# A minibinder for the ethanolamine ammonia-lyase small subunit

Target, the small subunit of ethanolamine ammonia-lyase: MKLRTPARLGLGRAGARYKTMSMLRMRADHAAAQDSVFSHVDDAFVEKNGFVPVQTLCQNKDEYLTRPDRGRRFDEANQAIIKKTLGQNPKVVLAVGDGLSSAAIEANAVDCIQAAQAGLKTYGLESGPVLFIKYCRVGASDHIGELTGAEAVCLLVGERPGLVTAESMSAYLTYKPHIGIPESKRTVISNIHRQGTTAVEAGAHIAELIKTMLEKKASGIDLR

Starting binder: QTLLEIVREYLKEFYGYDDVDEVDYEEPQEGNIYTFIFKFEEGLVIAYVFLDENGNYSIDIDQL

Folding the sequences together gives this model.
């Protein structure tokens, strides 16, 4: 029988860290050896769809897997690109994040973005240029909000095929994201794939949620 | 409510992961990242909780 260990705020233990890092390293090594499972979106795909490419602090897949803090932040050069692309205080930002599953992004993201943009137009809203973020964690949207003053940010992130099978994408929507924003402030649409919420359905729902978020000046738990 | 309880609810609500018995975790030596590893027969789900001094948190996950 396995005893449950409760988590405590602010406690650190070196022994647990070493054990956890060893397991993460072993999984990262297995992932790298199985290149057919892990891939990144082709640069040609990004260019073809007119997305503006940026990269987090992560320099490679290994760093992405072992340094989640670096997948949430941008260096000065990429911060400059983000600010130039989005300007000051954009109302709506749509972004696509490349993490572990390029197939989910290539299959779903363009249709989802196009549907969201179409829906936004019916509400008199526009998203501006779409960012494509290499080595992306969800918290990257918080740095984008911090840099630009964005009101609504929608980040699409592909997921590795998990225990449930189909490659899926999730949408993370946040009103006025900033560094330090609580997770409870995010609105999430998960399970975006052919056999779940389709990309077009998700895009339409994203547009409607963004309209509501801008009207209520809230997201996540506060939108209820 | 504990961080573990928060993560379990998050995984269930947004990713459909339920019925997880085996959990390992890492508390930070420095910084603010708490790592929870949920072991399934066919893979790992890793949750990173970024916790600030006011008790606010955000979550990232990996499905490996």
């Amino acid at each position: 029988m396995k005893l449950r260990t409760p988590a405590r705020l602010g406690l650190g233990r070196a022994g647990a860290r070493y054990k956890t890092m060893s397991m993460l390293r072993m999984r990262a090594d297995h992932a790298a050896a199985q290149d057919s499972v892990f891939s990144h979106v082709d640069d040609a795909f990004v260019e073809k769809n007119g997305f503006v490419p940026v990269q987090t602090l992560c320099q490679n897949k290994d760093e992405y897997l072992t340094r989640p803090d670096r997948g949430r932040r941008f260096d000065e050069a990429n911060q400059a690109i983000i600010k130039k692309t989005l300007g000051q205080n954009p109302k709506v930002v749509l972004a696509v994040g490349d993490g572990l599953s390029s197939a989910a992004i290539e299959a779903n993201a363009v249709d989802c973005i196009q549907a969201a943009q179409a829906g936004l137009k019916t509400y008199g809203l526009e998203s501006g240029p779409v960012l494509f973020i290499k080595y992306c964690r969800v918290g990257a949207s918080d740095h984008i909000g911090e840099l630009t003053g964005a009101e609504a940010v929608c980040l699409l992130v592909g997921e590795r095929p998990g225990l449930v099978t189909a490659e899926s994408m999730s949408a993370y929507l946040t009103y006025k994201p900033h560094i330090g924003i609580p997770e409870s402030k995010r609105t999430v649409i998960s399970n975006i794939h052919r056999q779940g919420t389709t990309a077009v359905e998700a895009g339409a729902h994203i547009a409607e949620l963004i309209k509501t978020m801008l009207e209520k000046k809230a997201s996540g738990i506060d939108l209820r | 409510q504990t961080l573990l309880e928060i993560v379990r609810e998050y995984l269930k609500e947004f990713y459909g992961y339920d019925d997880v018995d085996e959990v390992d975790y890492e508390e930070p030596q420095e910084g603010n990242i708490y790592t929870f590893i949920f072991k399934f027969e066919e893979g790992l789900v890793i949750a990173y909780v970024f916790l600030d001094e006011n008790g606010n948190y955000s979550i990232d996950i990996d499905q490996l």

The 64-residue binder had a helix and four strands. Its helix faced the target's Glu159, Tyr172, Glu183 and Val188, while its middle strands lay against helical target residues, including Met23, Leu24, Arg27 and Pro68. Its fourth strand formed backbone hydrogen bonds with the target's Glu183 and salt bridges with Arg72 and Arg137.

Every structure and outcome here was computed, and no affinity was measured. Each mutant was made from the baseline, meaning the best design up to that point.

## The fourth strand and its neighbours

With Asp60→Glu, the binder was predicted to rank far above the baseline. Aspartate had already formed a salt bridge with the target's Arg72, touched Arg137 and hydrogen-bonded to the Val138 backbone. In an adjusted pose, glutamate kept all three, added a bond to the Gly139 backbone and nestled against Arg72 and Val138. Its extra methylene probably let the same charge reach more partners. This mutant became the baseline.

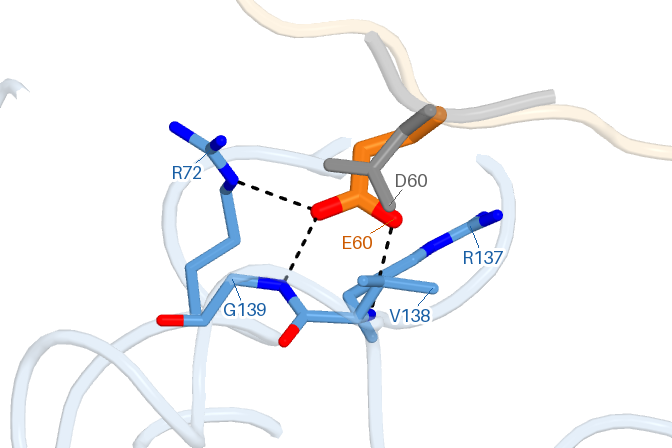
Asp60→Glu with the target's Arg72, Arg137, Val138 and Gly139, showing the old side chain in gray, the new one in orange and target residues in blue. In every panel, a dashed line is a polar contact in that particular model; the text counts only contacts that most of the models share.

For predicted binding, Asp62→Glu was severely detrimental. Asp62 had rested against the target's Leu100 and formed a salt bridge with Arg137, but the mutant could not be placed reliably. The lengthening that suited position 60 may have overshot a partner already within reach.

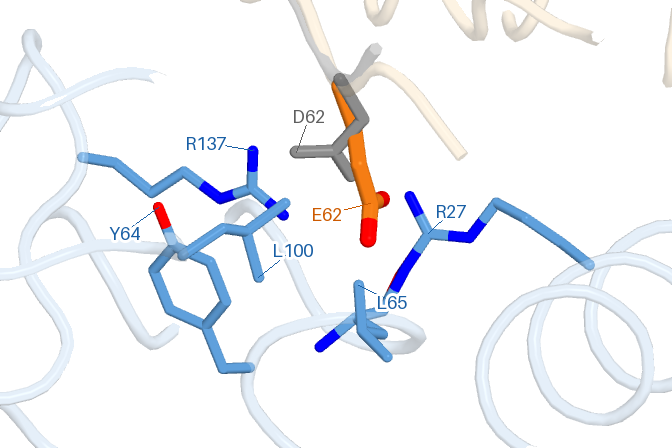
Asp62→Glu laid onto the earlier pose, near the target's Arg27, Leu100 and Arg137.

Leu44→Ser/Ile59→Tyr gave a much weaker predicted hit than the baseline. Leu44 had touched the target's His30, while Ile59 lay against Glu183 and bonded to it through the backbone. No dependable complex emerged. Serine offers less nonpolar surface and tyrosine adds bulk, but their effects could not be separated.

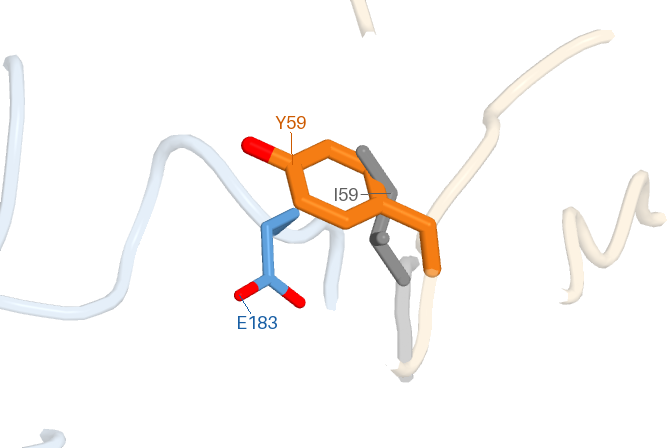
Ile59→Tyr laid onto the earlier pose, beside the target's Glu183.

Carrying Tyr48→Arg, the binder was greatly impaired in modelled binding. This third-strand tyrosine had contacted the target's Arg27 and Pro68 and hydrogen-bonded to the Leu65 backbone. The mutant's placement was uncertain. Arginine would remove a flat ring and bring positive charge close to a target arginine, both plausible costs.

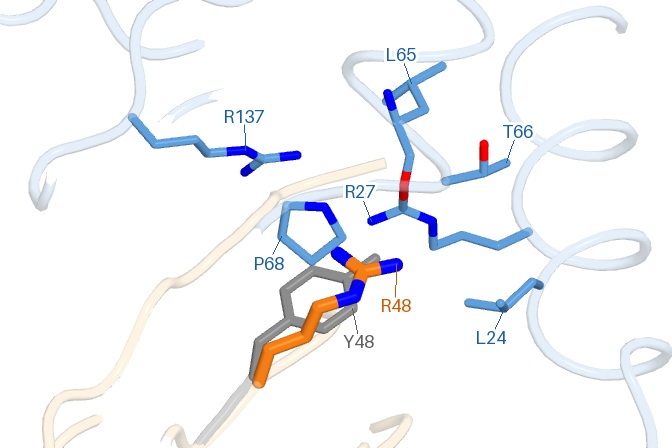
Tyr48→Arg laid onto the earlier pose, near the target's Arg27, Leu65 and Pro68.

The Leu64→Asp variant was expected to bind far less strongly than the baseline. The binder's terminal leucine had sat against the target's His30 and Leu100, with a backbone hydrogen bond to His30. With aspartate there was no trustworthy pose, perhaps because a short, charged side chain could not replace that hydrophobic contact.

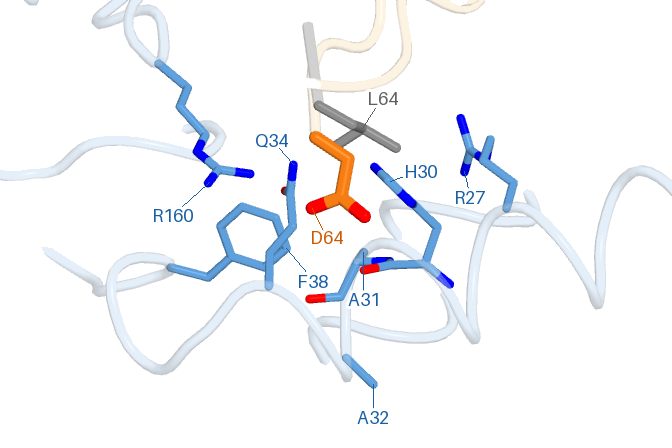
Leu64→Asp laid onto the earlier pose, near the target's Arg27, His30 and Ala31.

With Glu60→Gln, the binder likely ranked far below the baseline, and its position on the target was unresolved. Glutamine has nearly the same shape as glutamate and can form hydrogen bonds, but it cannot make the salt bridge to the target's Arg72. Length alone was apparently insufficient without the charge.

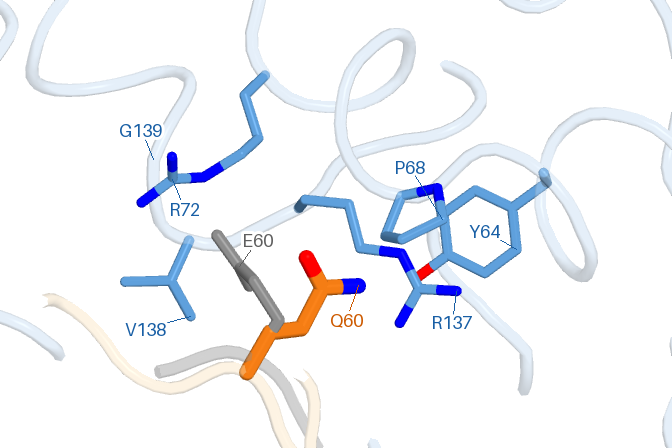
Glu60→Gln laid onto the earlier pose, among the target's Arg72, Arg137, Val138 and Gly139.

## Contacts along the target's helix

As far as computed binding went, Glu26→Tyr was about neutral. This first-strand position exchanged a contact with the target's Met23 for one with Ser22. The binder also moved, and its Leu44 left the target's His30. The ring seemed to offer no net advantage, and Glu26 stayed.

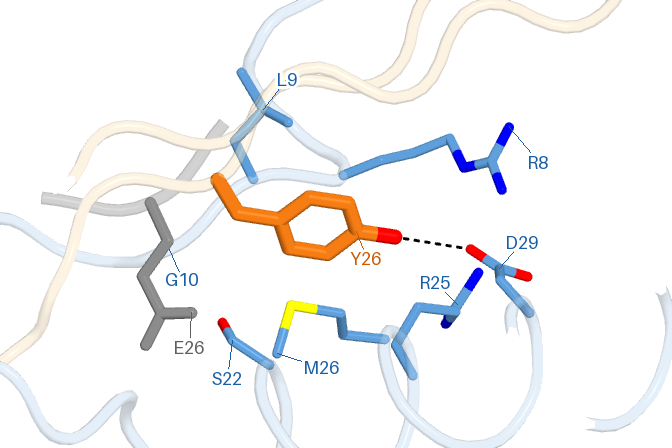
Glu26→Tyr near the target's Ser22, Arg25 and Met26.

Ile37→Leu produced a stronger predicted hit than the baseline. On the second strand, isoleucine had touched the target's Met23, whereas leucine met Leu24. As the binder resettled, its Tyr15 gained a hydrogen bond to the target's Ser170, its Leu64 reached Ala28, and both Leu44 and Leu64 stopped resting on the target's His30. Moving the side chain's branch point outward may have improved the fit against this nonpolar patch. Leu37 joined the baseline.

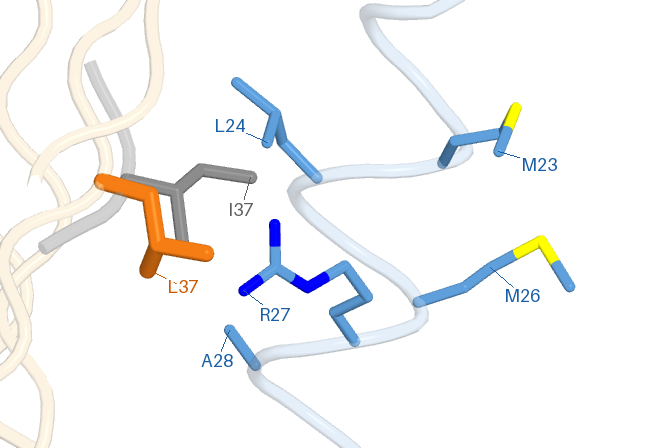
Ile37→Leu beside the target's Met23, Leu24 and Arg27.

Carrying Pro28→Tyr, the binder was essentially unchanged in predicted binding. Proline had made no lasting contact, while tyrosine reached from the first strand to the target's Thr20 and Met23. However, the altered pose cost the binder's Tyr15 its bond to Ser170 and its Leu64 the contact with Ala28. Gains and losses may have cancelled, and the baseline stood.

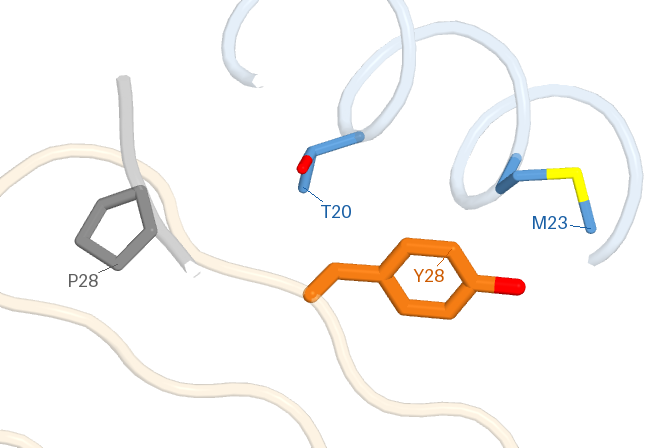
Pro28→Tyr with the old binder laid onto the new pose, beside the target's Thr20 and Met23.

The Leu64→Asn variant was modelled to bind much less strongly than the baseline. Leucine by then lay against the target's Ala28 and Ala32, and asparagine yielded no reliable arrangement. Since an uncharged replacement fared poorly too, lost hydrophobic bulk explained both position 64 mutants better than charge did.

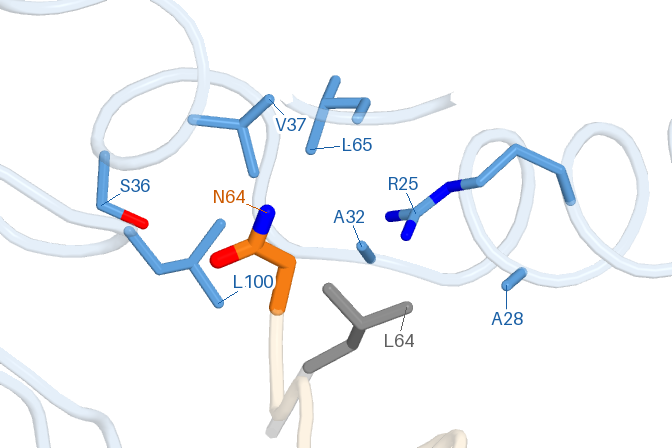
Leu64→Asn laid onto the earlier pose, near the target's Ala28, Ala32 and Leu100.

## The binder's helix

With Tyr10→Phe, the binder likely ranked alongside the baseline. Removing the hydroxyl ended a hydrogen bond to the target's Glu183, but the ring still touched that residue and now met Tyr172. In the shifted complex, the binder's Tyr25 also reached the target's Leu9. The hydrogen bond appeared dispensable, though the mutation was not kept.

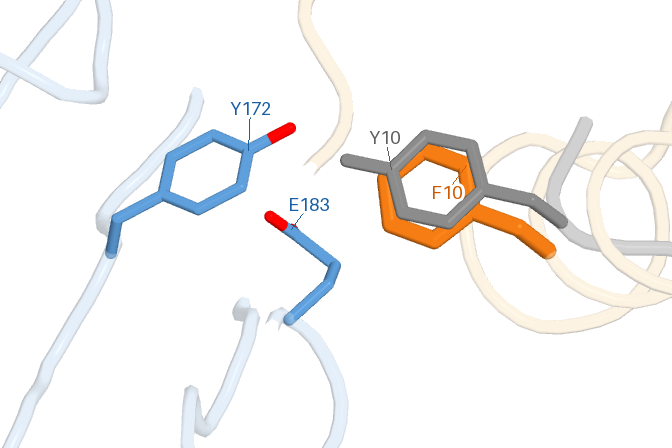
Tyr10→Phe beside the target's Tyr172 and Glu183.

For predicted binding, Phe14→Arg/Pro28→Tyr was beneficial. Phenylalanine had lain against the target's Val188, with a backbone bond to Ser190. Arginine gave up that bond but kept Val188, adding a salt bridge to Glu159 and hydrogen bonds to Ser170 and Tyr172. Its long stem and charged tip suited this mixed surface. Tyr28, replacing a proline with no steady partner, met the target's Arg17 and Thr20.

The pose changed too. The binder's Tyr17 engaged the target's Leu163 and its Leu37 touched Met23, while its Tyr15 lost Ser170 and Ser190 and its Leu64 lost Ala28. Because Pro28→Tyr alone had been neutral on the same baseline, Arg14 probably drove the gain, although it may have needed Tyr28. Both mutations entered the baseline.

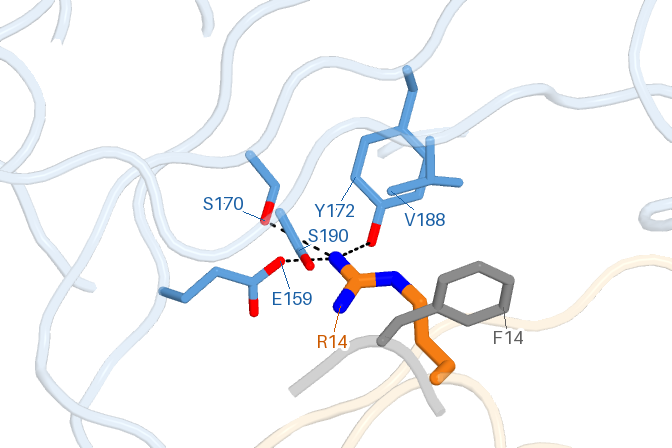
Phe14→Arg among the target's Glu159, Ser170, Tyr172, Val188 and Ser190.

Arg8→Leu made a weaker predicted hit than the baseline. Neither side chain at this helix position held a steady target contact, so local contacts did not explain it. The binder shifted, however, and its Arg14 lost the target's Glu159, Ser170 and Tyr172, bonding to the Arg186 backbone instead. The binder's Gln63 gained contact with the target's Arg160, but that apparently did not compensate.

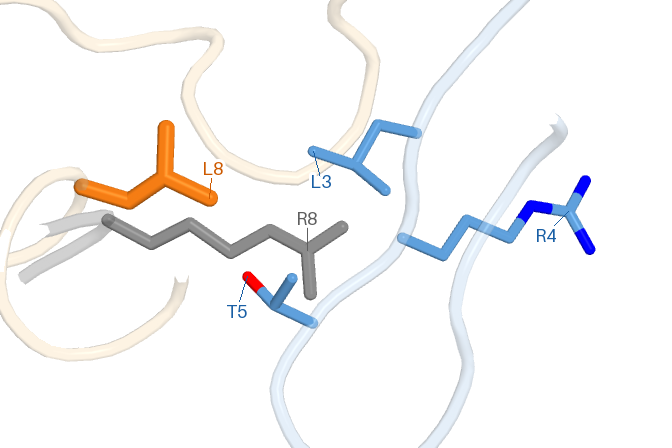
Arg8→Leu near the target's Leu3, Arg4 and Thr5.

## The sheet and the loop beside the target's Leu163

Carrying Ile59→Asn, the binder was impaired in computed binding. Asparagine preserved both the backbone bond and the contact with the target's Glu183. Yet the pose moved, and the binder's Arg14 again traded its three polar partners for the target's Arg186 backbone, while its Gln63 and Leu64 gained contacts with Arg160 and Leu100. Isoleucine favors strands more than asparagine does, so it may have helped hold the binder in position.

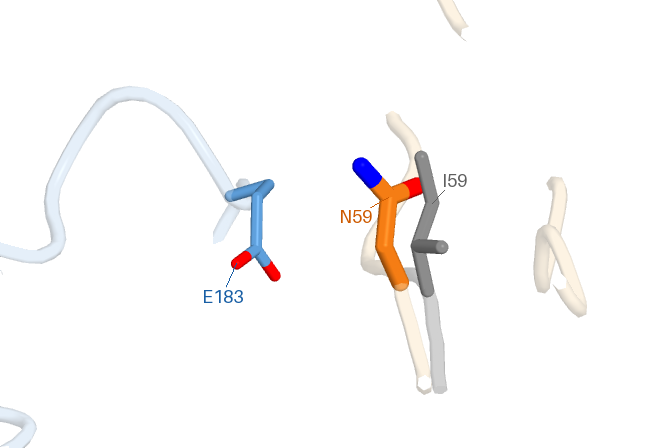
Ile59→Asn beside the target's Glu183.

The Leu44→Met variant was expected to bind less strongly than the baseline. Leucine had rested against the target's Arg27, whereas methionine only grazed Arg27 and His30. In the new pose, the binder's Tyr17 lost its bond to the target's Leu163 backbone. The binder's Gln63 still touched the target's Arg160 but lost its bond there and its contact with Gly162. A branched side chain may have seated this region better than a flexible one.

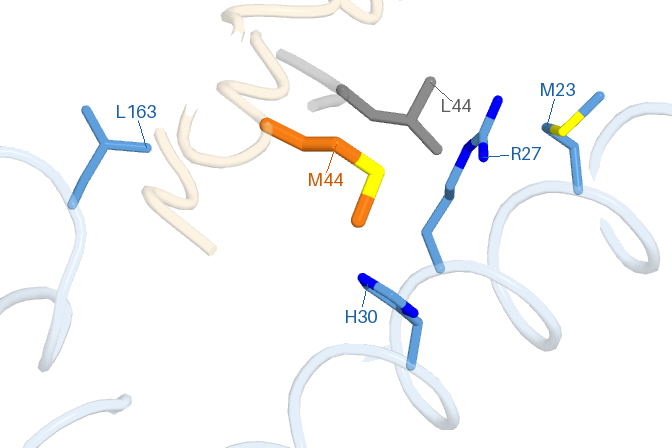
Leu44→Met near the target's Met23, Arg27, His30 and Leu163.

With Tyr17→Leu/Glu60→Ile, the binder was predicted to fall far below the baseline, with no credible docking arrangement. In the binder's loop, Tyr17 had touched the target's Leu163 and bonded to its backbone. Glu60 had engaged the target's Arg72, Val138 and Gly139 through polar bonds that isoleucine's side chain cannot make. Given the glutamine result, losing that charge was a likely cause, but the share due to Leu17 remained unknown.

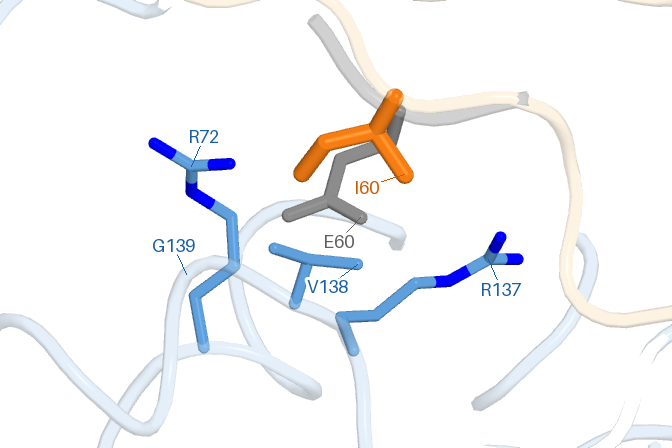
Glu60→Ile laid onto the earlier pose, among the target's Arg72, Arg137, Val138 and Gly139.

## What the target wants

The best design carried Phe14→Arg/Pro28→Tyr/Ile37→Leu/Asp60→Glu. It had a confidently modelled interface and was predicted to bind far better than the starting binder.

Its sequence: QTLLEIVREYLKERYGYDDVDEVDYEEYQEGNIYTFLFKFEEGLVIAYVFLDENGNYSIEIDQL

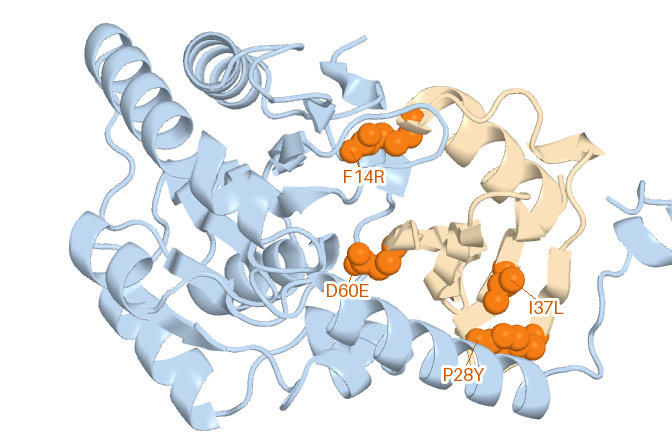
The final complex, with the target in pale blue, the binder in pale orange and side chains that differ from the start as orange spheres.

The predictions favored two acids of different lengths on the binder's fourth strand: glutamate at 60 for the target's Arg72 and nearby backbone, and aspartate at 62 for Arg137. On the binder's helix, they favored arginine at 14, tested only alongside Tyr28, reaching the target's Glu159, Ser170 and Tyr172.

Around these charges, the models preferred leucine at binder positions 37, 44 and 64, isoleucine at 59, and tyrosine at 48 against the target's Pro68. Positions 10, 26 and 28 tolerated the aromatic replacements tried.

The predictions argued against neutralizing position 60, lengthening 62, putting arginine at 48, or making 59 or 64 small and polar. They also favored keeping the binder's Arg8, since even a change away from the contacts could coincide with losing Arg14's polar network.